A phenylalanine on one of the target's helices lies amid the aromatic rings and small side chains that make up this binding site. The target is a DUF4240 domain-containing protein from Cellulomonas composti, and its partner is a helical minibinder.

Target sequence: MTLDSEPPATLADFLPQFREYLGMYVPRCTYLSVCAFVAGYRWGAKDDTLGDFSEWMSERVATRPELGWPWLVLCELYPADELPDPVAFTDEQDAQAIEVLFGLLFDYYGISESTH

Starting binder sequence: SKEVKELFKELNEEAEEVLKLVGEISFEEAKRRIEKLGDKFSRKARRKFGKKFSKRQLNTLLFWIKVMKKYYITLFKDLKEMYLIRKKKLGLN

Predicted starting complex, target first:
């Protein structure tokens, strides 16, 4: 966290630096911690656009549209009727889920990833 | 800075003690405690840095403390929900 510049005004503007410097923001790089920080940042910045992401994910994962977006993101990796408990994720499962989450958030917000 | 990193380290350590209580206290009690932690560390930040930092720098620090408060409230909520699901599955109601 830096004090030399104002925090980005929106979640979309924050996401690239969050992805790049994840360990500076969350004490533990777990899937649930990353999801919780996305929610915390939107509350702090008063950015309401994450609700639209939930709807976008519900349309994408039409078989379980009642699930919250952290669970819908996991449906990209696991069968929707056999979702694992993210509290019990291994480091590799956490890392994979976090990468899928950022990929989907970037697609939703139209954020270009860094060059190859 | 080292002093800012130490402030967040202290906040994180105290919030983690609340997270450890997911099986012991309600979400409403955890929320109350984490909100009090947010207030405590906002006051501490003003006291320690109010004369050292510009108004913009201090406001930025207070913003991150607010984000961390909301983060811990959300994380406890999710951990509590998963705890209750596991307890129900194991028949420990």
């Amino acid at each position: 966290m830096t004090l030399d510049s104002e925090p980005p005004a929106t979640l979309a503007d924050f996401l690239p630096q969050f992805r790049e410097y994840l360990g500076m923001y969350v004490p533990r790089c777990t899937y649930l911690s990353v999801c919780a920080f996305v929610a915390g940042y939107r509350w702090g910045a008063k950015d309401d656009t994450l609700g639209d992401f939930s709807e976008w994910m519900s349309e994408r994962v039409a078989t379980r549209p009642e699930l919250g977006w952290p669970w819908l993101v996991l449906c990209e990796l696991y069968p929707a009727d056999e979702l694992p408990d993210p509290v019990a994720f291994t480091d590799e499962q956490d890392a994979q889920a976090i990468e899928v989450l950022f990929g989907l958030l970037f697609d939703y917000y139209g954020i270009s990833e860094s060059t190859h | 800075s080292k002093e800012v990193k130490e402030l967040f380290k202290e906040l994180n350590e105290e919030a983690e003690e609340v997270l450890k209580l997911v099986g012991e206290i309600s979400f409403e009690e955890a929320k109350r405690r984490i909100e009090k932690l947010g207030d405590k560390f906002s006051r501490k930040a003003r006291r320690k840095f109010g004369k050292k930092f510009s108004k913009r720098q201090l406001n930025t620090l207070l913003f991150w403390i607010k984000v961390m408060k909301k983060y811990y409230i959300t994380l406890f909520k999710d951990l509590k929900e998963m705890y209750l699901i596991r307890k129900k599955k194991l028949g420990l109601n």

All structures and effects on binding described here are computed, and none has been tested experimentally. Each candidate adds mutations to the best binder so far, called the parent sequence, and is compared with it.

If Y71L and L79F are engineered into the binder's third helix, the target is predicted to find it a far looser partner. Binder Tyr71 lies against target Pro27, Ser33, Ala36 and Phe37 and hydrogen-bonds to Ser33, while binder Leu79 only grazes the target. Leucine offers neither ring nor hydroxyl, a plausible cost, but the candidate cannot be placed reliably on the target, and either mutation could be responsible.

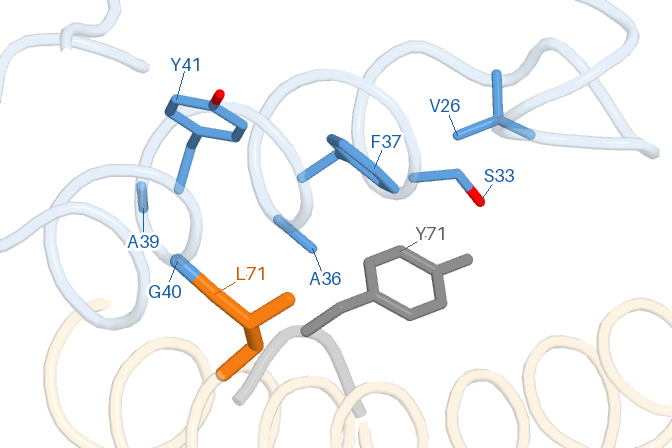
Y71L is shown with the old side chain in gray, the new one in orange, and target residues including Ser33, Ala36 and Phe37 in blue. Throughout, dashed lines are the polar contacts of just the one model drawn; some don't hold up in repeat predictions, and the text doesn't count them.

For the V67A candidate, the computed affinity declines sharply. Binder Val67 nestles against target Phe37 and Tyr41, whereas alanine keeps no lasting contact. The binder shifts, and its Trp64 and Met68 also lose target Phe37, suggesting that valine's branched side chain helps seat the whole helix.

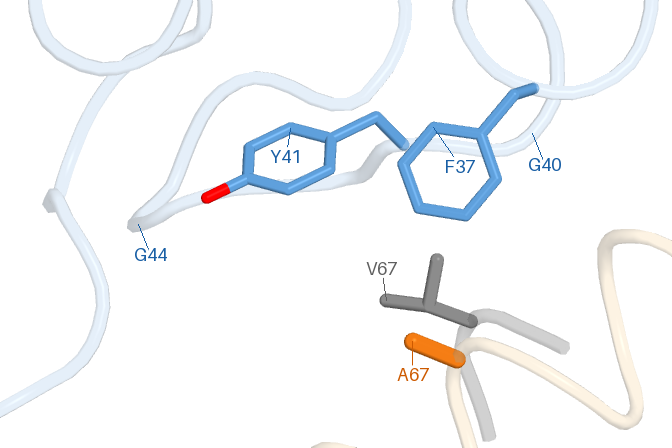
V67A is shown beside target Phe37, Gly40 and Tyr41.

On this prediction, L61A with F63Y would make binding much weaker. Binder Ala61 rests on target Leu3, which the leucine only brushed. Binder Phe63 touches target Pro7, Tyr41, Gly44 and Ala45, but tyrosine retains only Pro7. The added hydroxyl may fit poorly against the target helix, although the pairing prevents firm attribution.

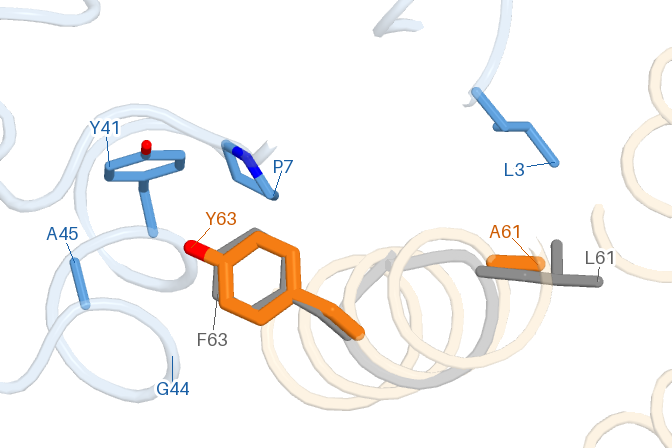
F63Y and L61A are shown with target Leu3, Pro7, Tyr41, Gly44 and Ala45.

Seemingly, the L19Y candidate's modeled affinity is far lower than that of the parent sequence. Neither side chain at this position in the binder's first helix holds a target contact. Binder Met82 loses touch with target Val87, but the contacts do not explain so large a drop.

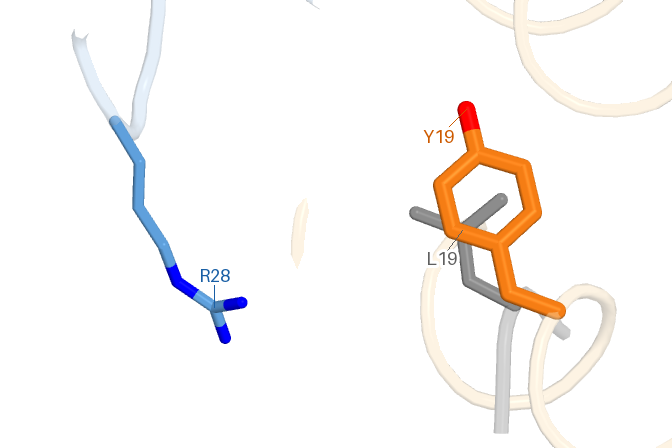
L19Y is shown with target Arg28.

Put simply, V67Y is expected to make this binder stick much less tightly. Where valine fits against target Phe37 and Tyr41, tyrosine yields no dependable bound arrangement. Read alongside the alanine result, this suggests a space of limited size that alanine underfills and tyrosine overfills.

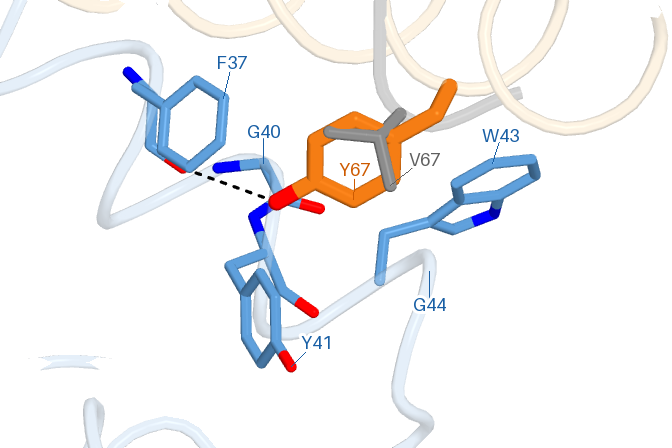
V67Y is shown among target Phe37, Gly40, Tyr41 and Trp43.

Basically, R56M with L75N pushes predicted binding steeply downward. In the third helix, binder Met56 keeps arginine's contact with target Glu6 and adds Ser5. Binder Leu75 sits against target Leu32 and Ala36, whereas asparagine merely skims Ser33 and Ala36. A polar amide is a poor substitute on a nonpolar patch, which may explain the loss, though neither mutation is tested alone.

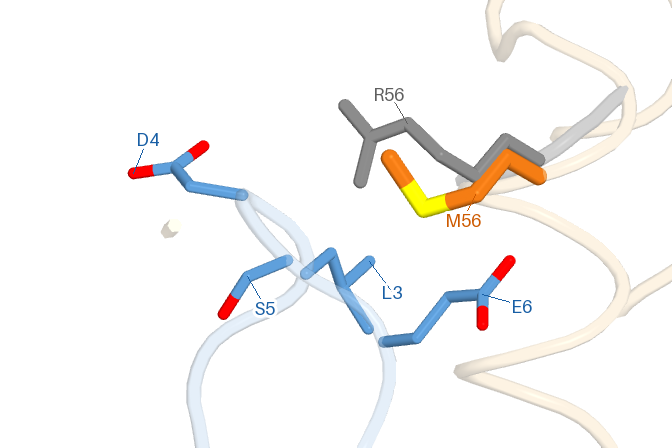
R56M is shown near target Leu3, Asp4, Ser5 and Glu6.

If R56Q and M82Q are engineered into this binder, the target is predicted to find it a tighter partner. Binder Gln56 still touches target Glu6. Farther along the helix, Gln82 keeps methionine's contacts with target Trp71 and Val87 but not Asp85, and binder Met68 gains target Pro27. Glutamine's neutral, polar side chain may suit these interface edges, but the contacts do not reveal which mutation helps. Both enter the parent sequence.

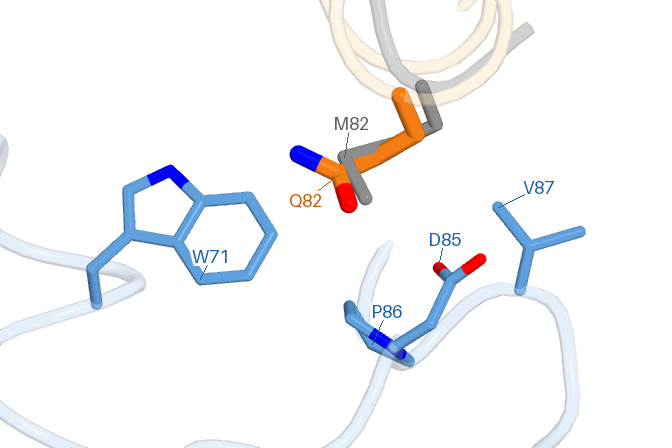
M82Q is shown with target Trp71, Asp85 and Val87.

For the L75F candidate, the modeled affinity declines greatly. In the new parent sequence, binder Leu75 touches target Leu32, and phenylalanine extends this to Ser33 and Ala36. However, binder Tyr71 loses its hydrogen bond to target Ser33. The larger ring may gain its contacts by disturbing a more valuable neighbor.

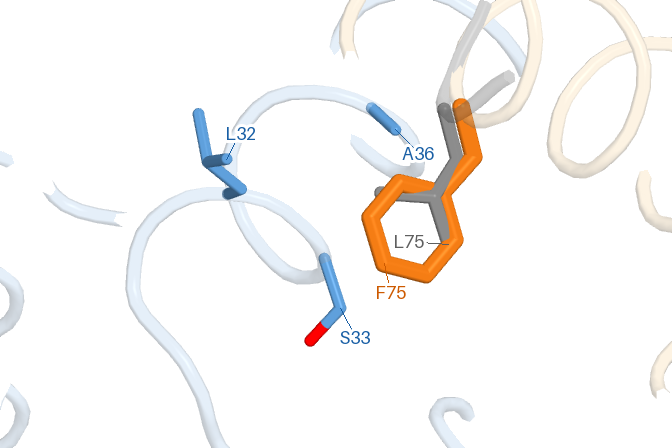
L75F is shown beside target Leu32, Ser33 and Ala36.

On this prediction, Y72F would make binding weaker. Binder Tyr72, in the third helix, lightly brushes target Pro27. Phenylalanine has no persistent target contact, and binder Met68 also loses that proline. The hydroxyl may therefore help organize this edge of the interface.

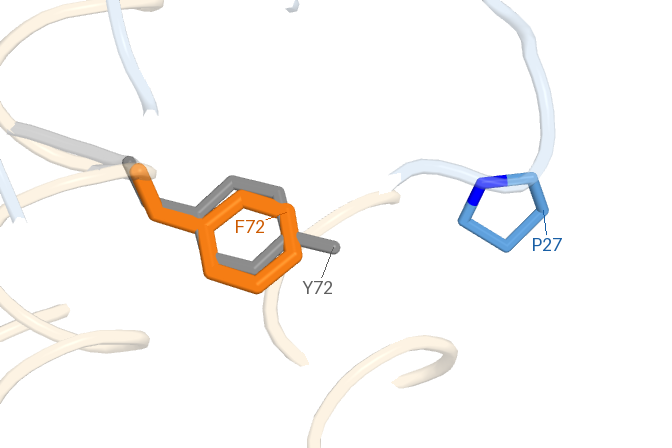
Y72F is shown with target Pro27.

The T74E candidate's computed affinity appears far lower than that of the parent sequence. Binder Thr74 meets target Ala36, and glutamate reaches Ala39 as well, while binder Met68 loses target Pro27. Alanines cannot compensate a charge, so drawing a carboxylate away from water probably costs more than the added contact returns.

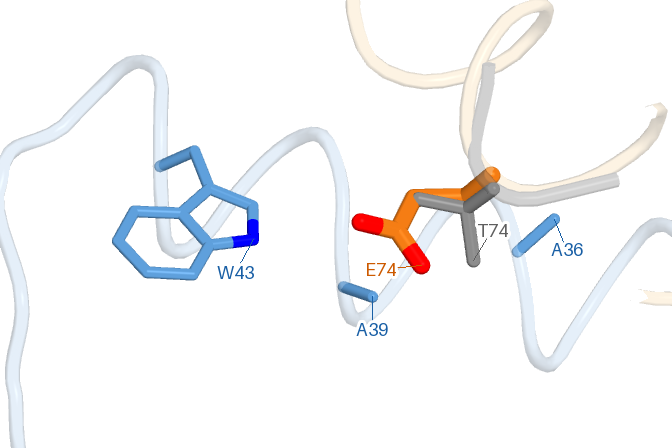
T74E is shown near target Ala36, Ala39 and Trp43.

Put simply, V67A with Q82N is predicted to make this binder stick far less tightly. Alanine gives up valine's contacts with target Phe37, Gly40 and Tyr41, and the binder shifts again. Binder Asn82, shorter than glutamine, keeps target Trp71 but loses Val87. V67A alone was already very costly, so this says little about asparagine.

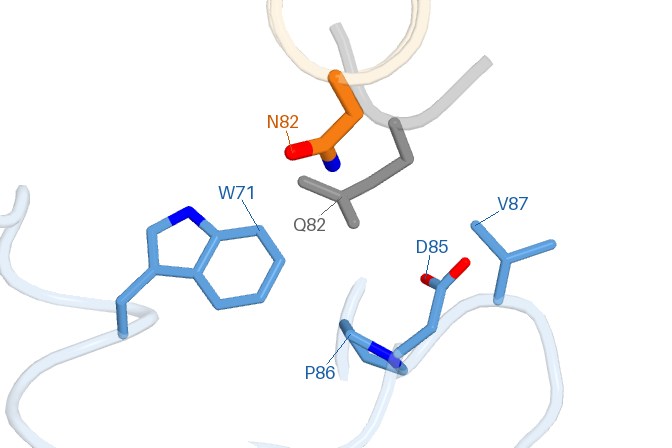
Q82N is shown with target Trp71, Asp85 and Val87.

Basically, D78Y pushes modeled binding upward. Binder Asp78, in the third helix, hardly reaches target Leu32, whereas tyrosine spreads across target Leu32, Cys35, Ala36, Pro70 and Trp71. Its ring likely covers a largely nonpolar surface that a short, charged side chain leaves unused. Binder Met68 loses target Pro27 and Phe37, yet the balance is favorable, and D78Y joins the parent sequence.

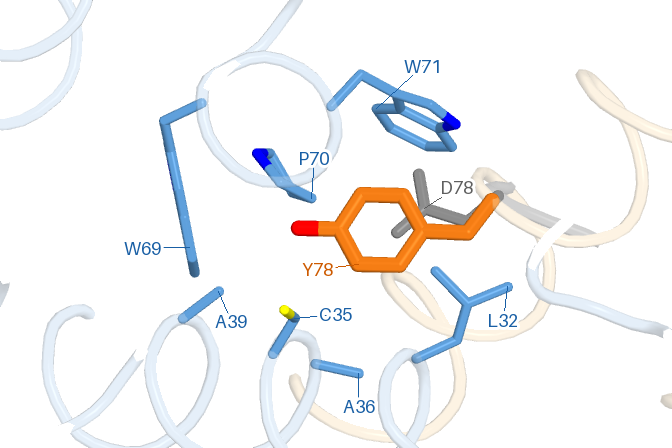
D78Y is shown among target Leu32, Cys35, Ala36, Pro70 and Trp71.

If Q82S is engineered into this binder, the target is expected to find it an essentially unchanged partner. Binder Gln82 now touches target Trp71, Asp85 and Val87, hydrogen-bonding to Trp71 and Asp85. Serine keeps only the bond to Asp85, but binder Glu81 and Arg86 settle against target Trp71 and Asp85, respectively, perhaps compensating. The parent sequence retains glutamine.

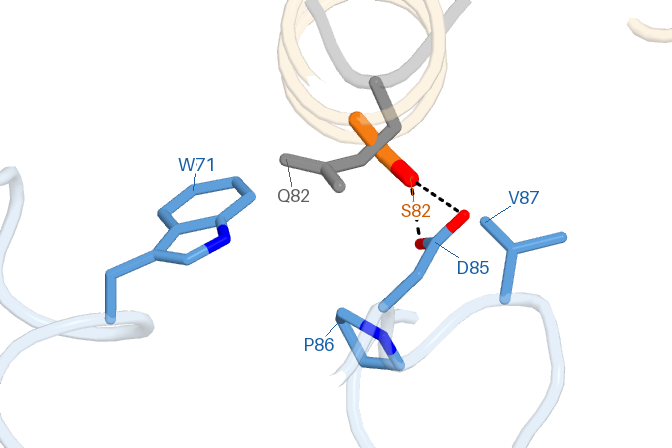
Q82S is shown beside target Trp71, Asp85 and Val87.

For the L19A candidate, the predicted affinity holds about steady. Alanine, like leucine, makes no sustained target contact here. Since a smaller residue is tolerated, the earlier tyrosine result may reflect trouble accommodating bulk within the binder. The mutation is not carried forward.

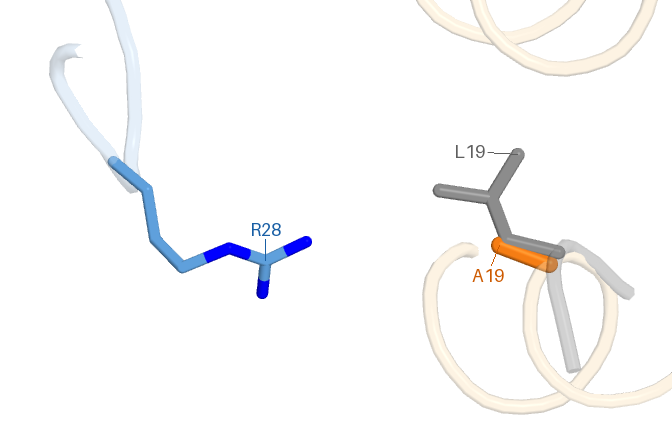
L19A is shown with target Arg28.

On this prediction, L37I with M68K would make binding little different. Binder position 37, in the second helix, holds no target contact with either side chain. Binder Lys68 touches target Met1 as methionine does, presumably through its hydrocarbon stem, and binder Tyr71 gains target Val26. The parent sequence is unchanged.

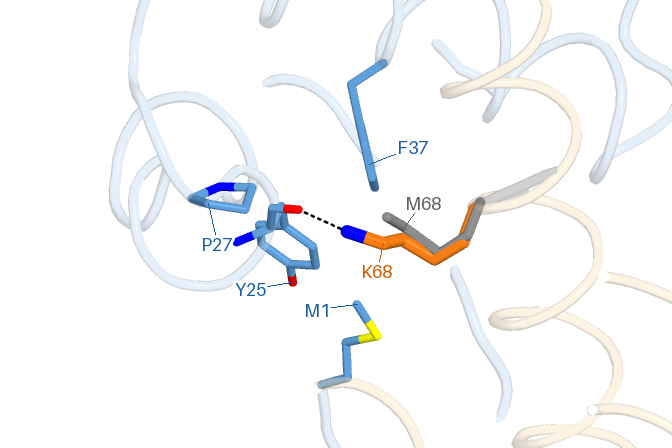
M68K is shown near target Met1, Tyr25, Pro27 and Phe37.

Seemingly, the W64M candidate's modeled affinity is lower than that of the parent sequence. Binder Trp64 spans target Met1, Pro7, Phe14, Tyr25, Phe37 and Tyr41, while methionine reaches only Met1 and Tyr25. A slender, flexible chain apparently cannot fill this aromatic pocket as a broad indole ring does, and tryptophan stays.

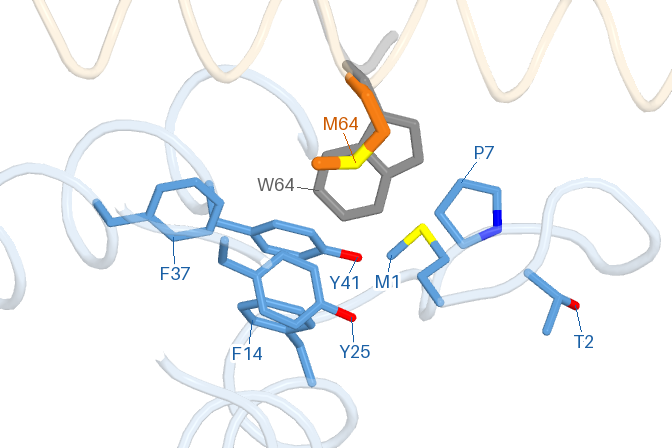
W64M is shown among target Met1, Pro7, Phe14, Tyr25, Phe37 and Tyr41.

The best design overall carries R56Q, M82Q and D78Y. It is predicted to bind better than the starting binder, with a confidently modeled interface.

Final binder sequence: SKEVKELFKELNEEAEEVLKLVGEISFEEAKRRIEKLGDKFSRKARRKFGKKFSKQQLNTLLFWIKVMKKYYITLFKYLKEQYLIRKKKLGLN

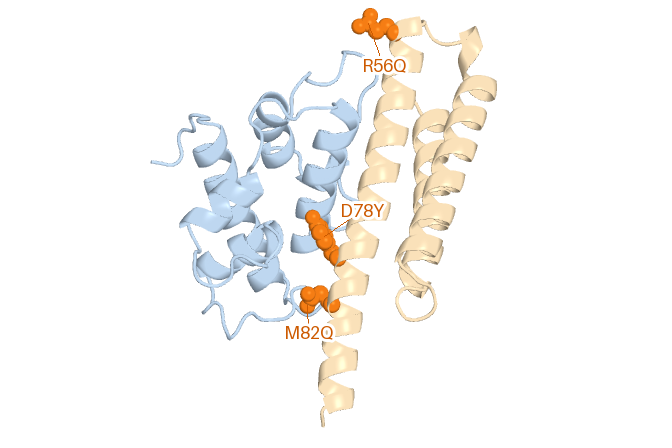
The final complex is shown with the target in pale blue, the binder in pale orange, and the side chains introduced by R56Q, D78Y and M82Q as orange spheres.

For this target, the predictions favor a helix bearing carefully sized nonpolar and aromatic side chains. Binder Trp64 fills the aromatic pocket, compact Val67 fits against target Phe37 and Tyr41, and binder Tyr78 covers the patch around target Leu32 and Trp71. They also favor keeping binder Leu75, a small uncharged residue at 74, and Tyr72. Binder Phe63 and the hydrogen-bonding Tyr71 look important too, though their replacements are tested only in pairs. At the edges, glutamines at binder positions 56 and 82 are favored together, and serine serves about equally at 82.

The predictions argue against shrinking or greatly enlarging binder position 67, placing a negative charge at 74, or putting an aromatic ring at 75 or 19. They favor added contact where the side chain matches the surface's chemistry and leaves key neighboring interactions intact.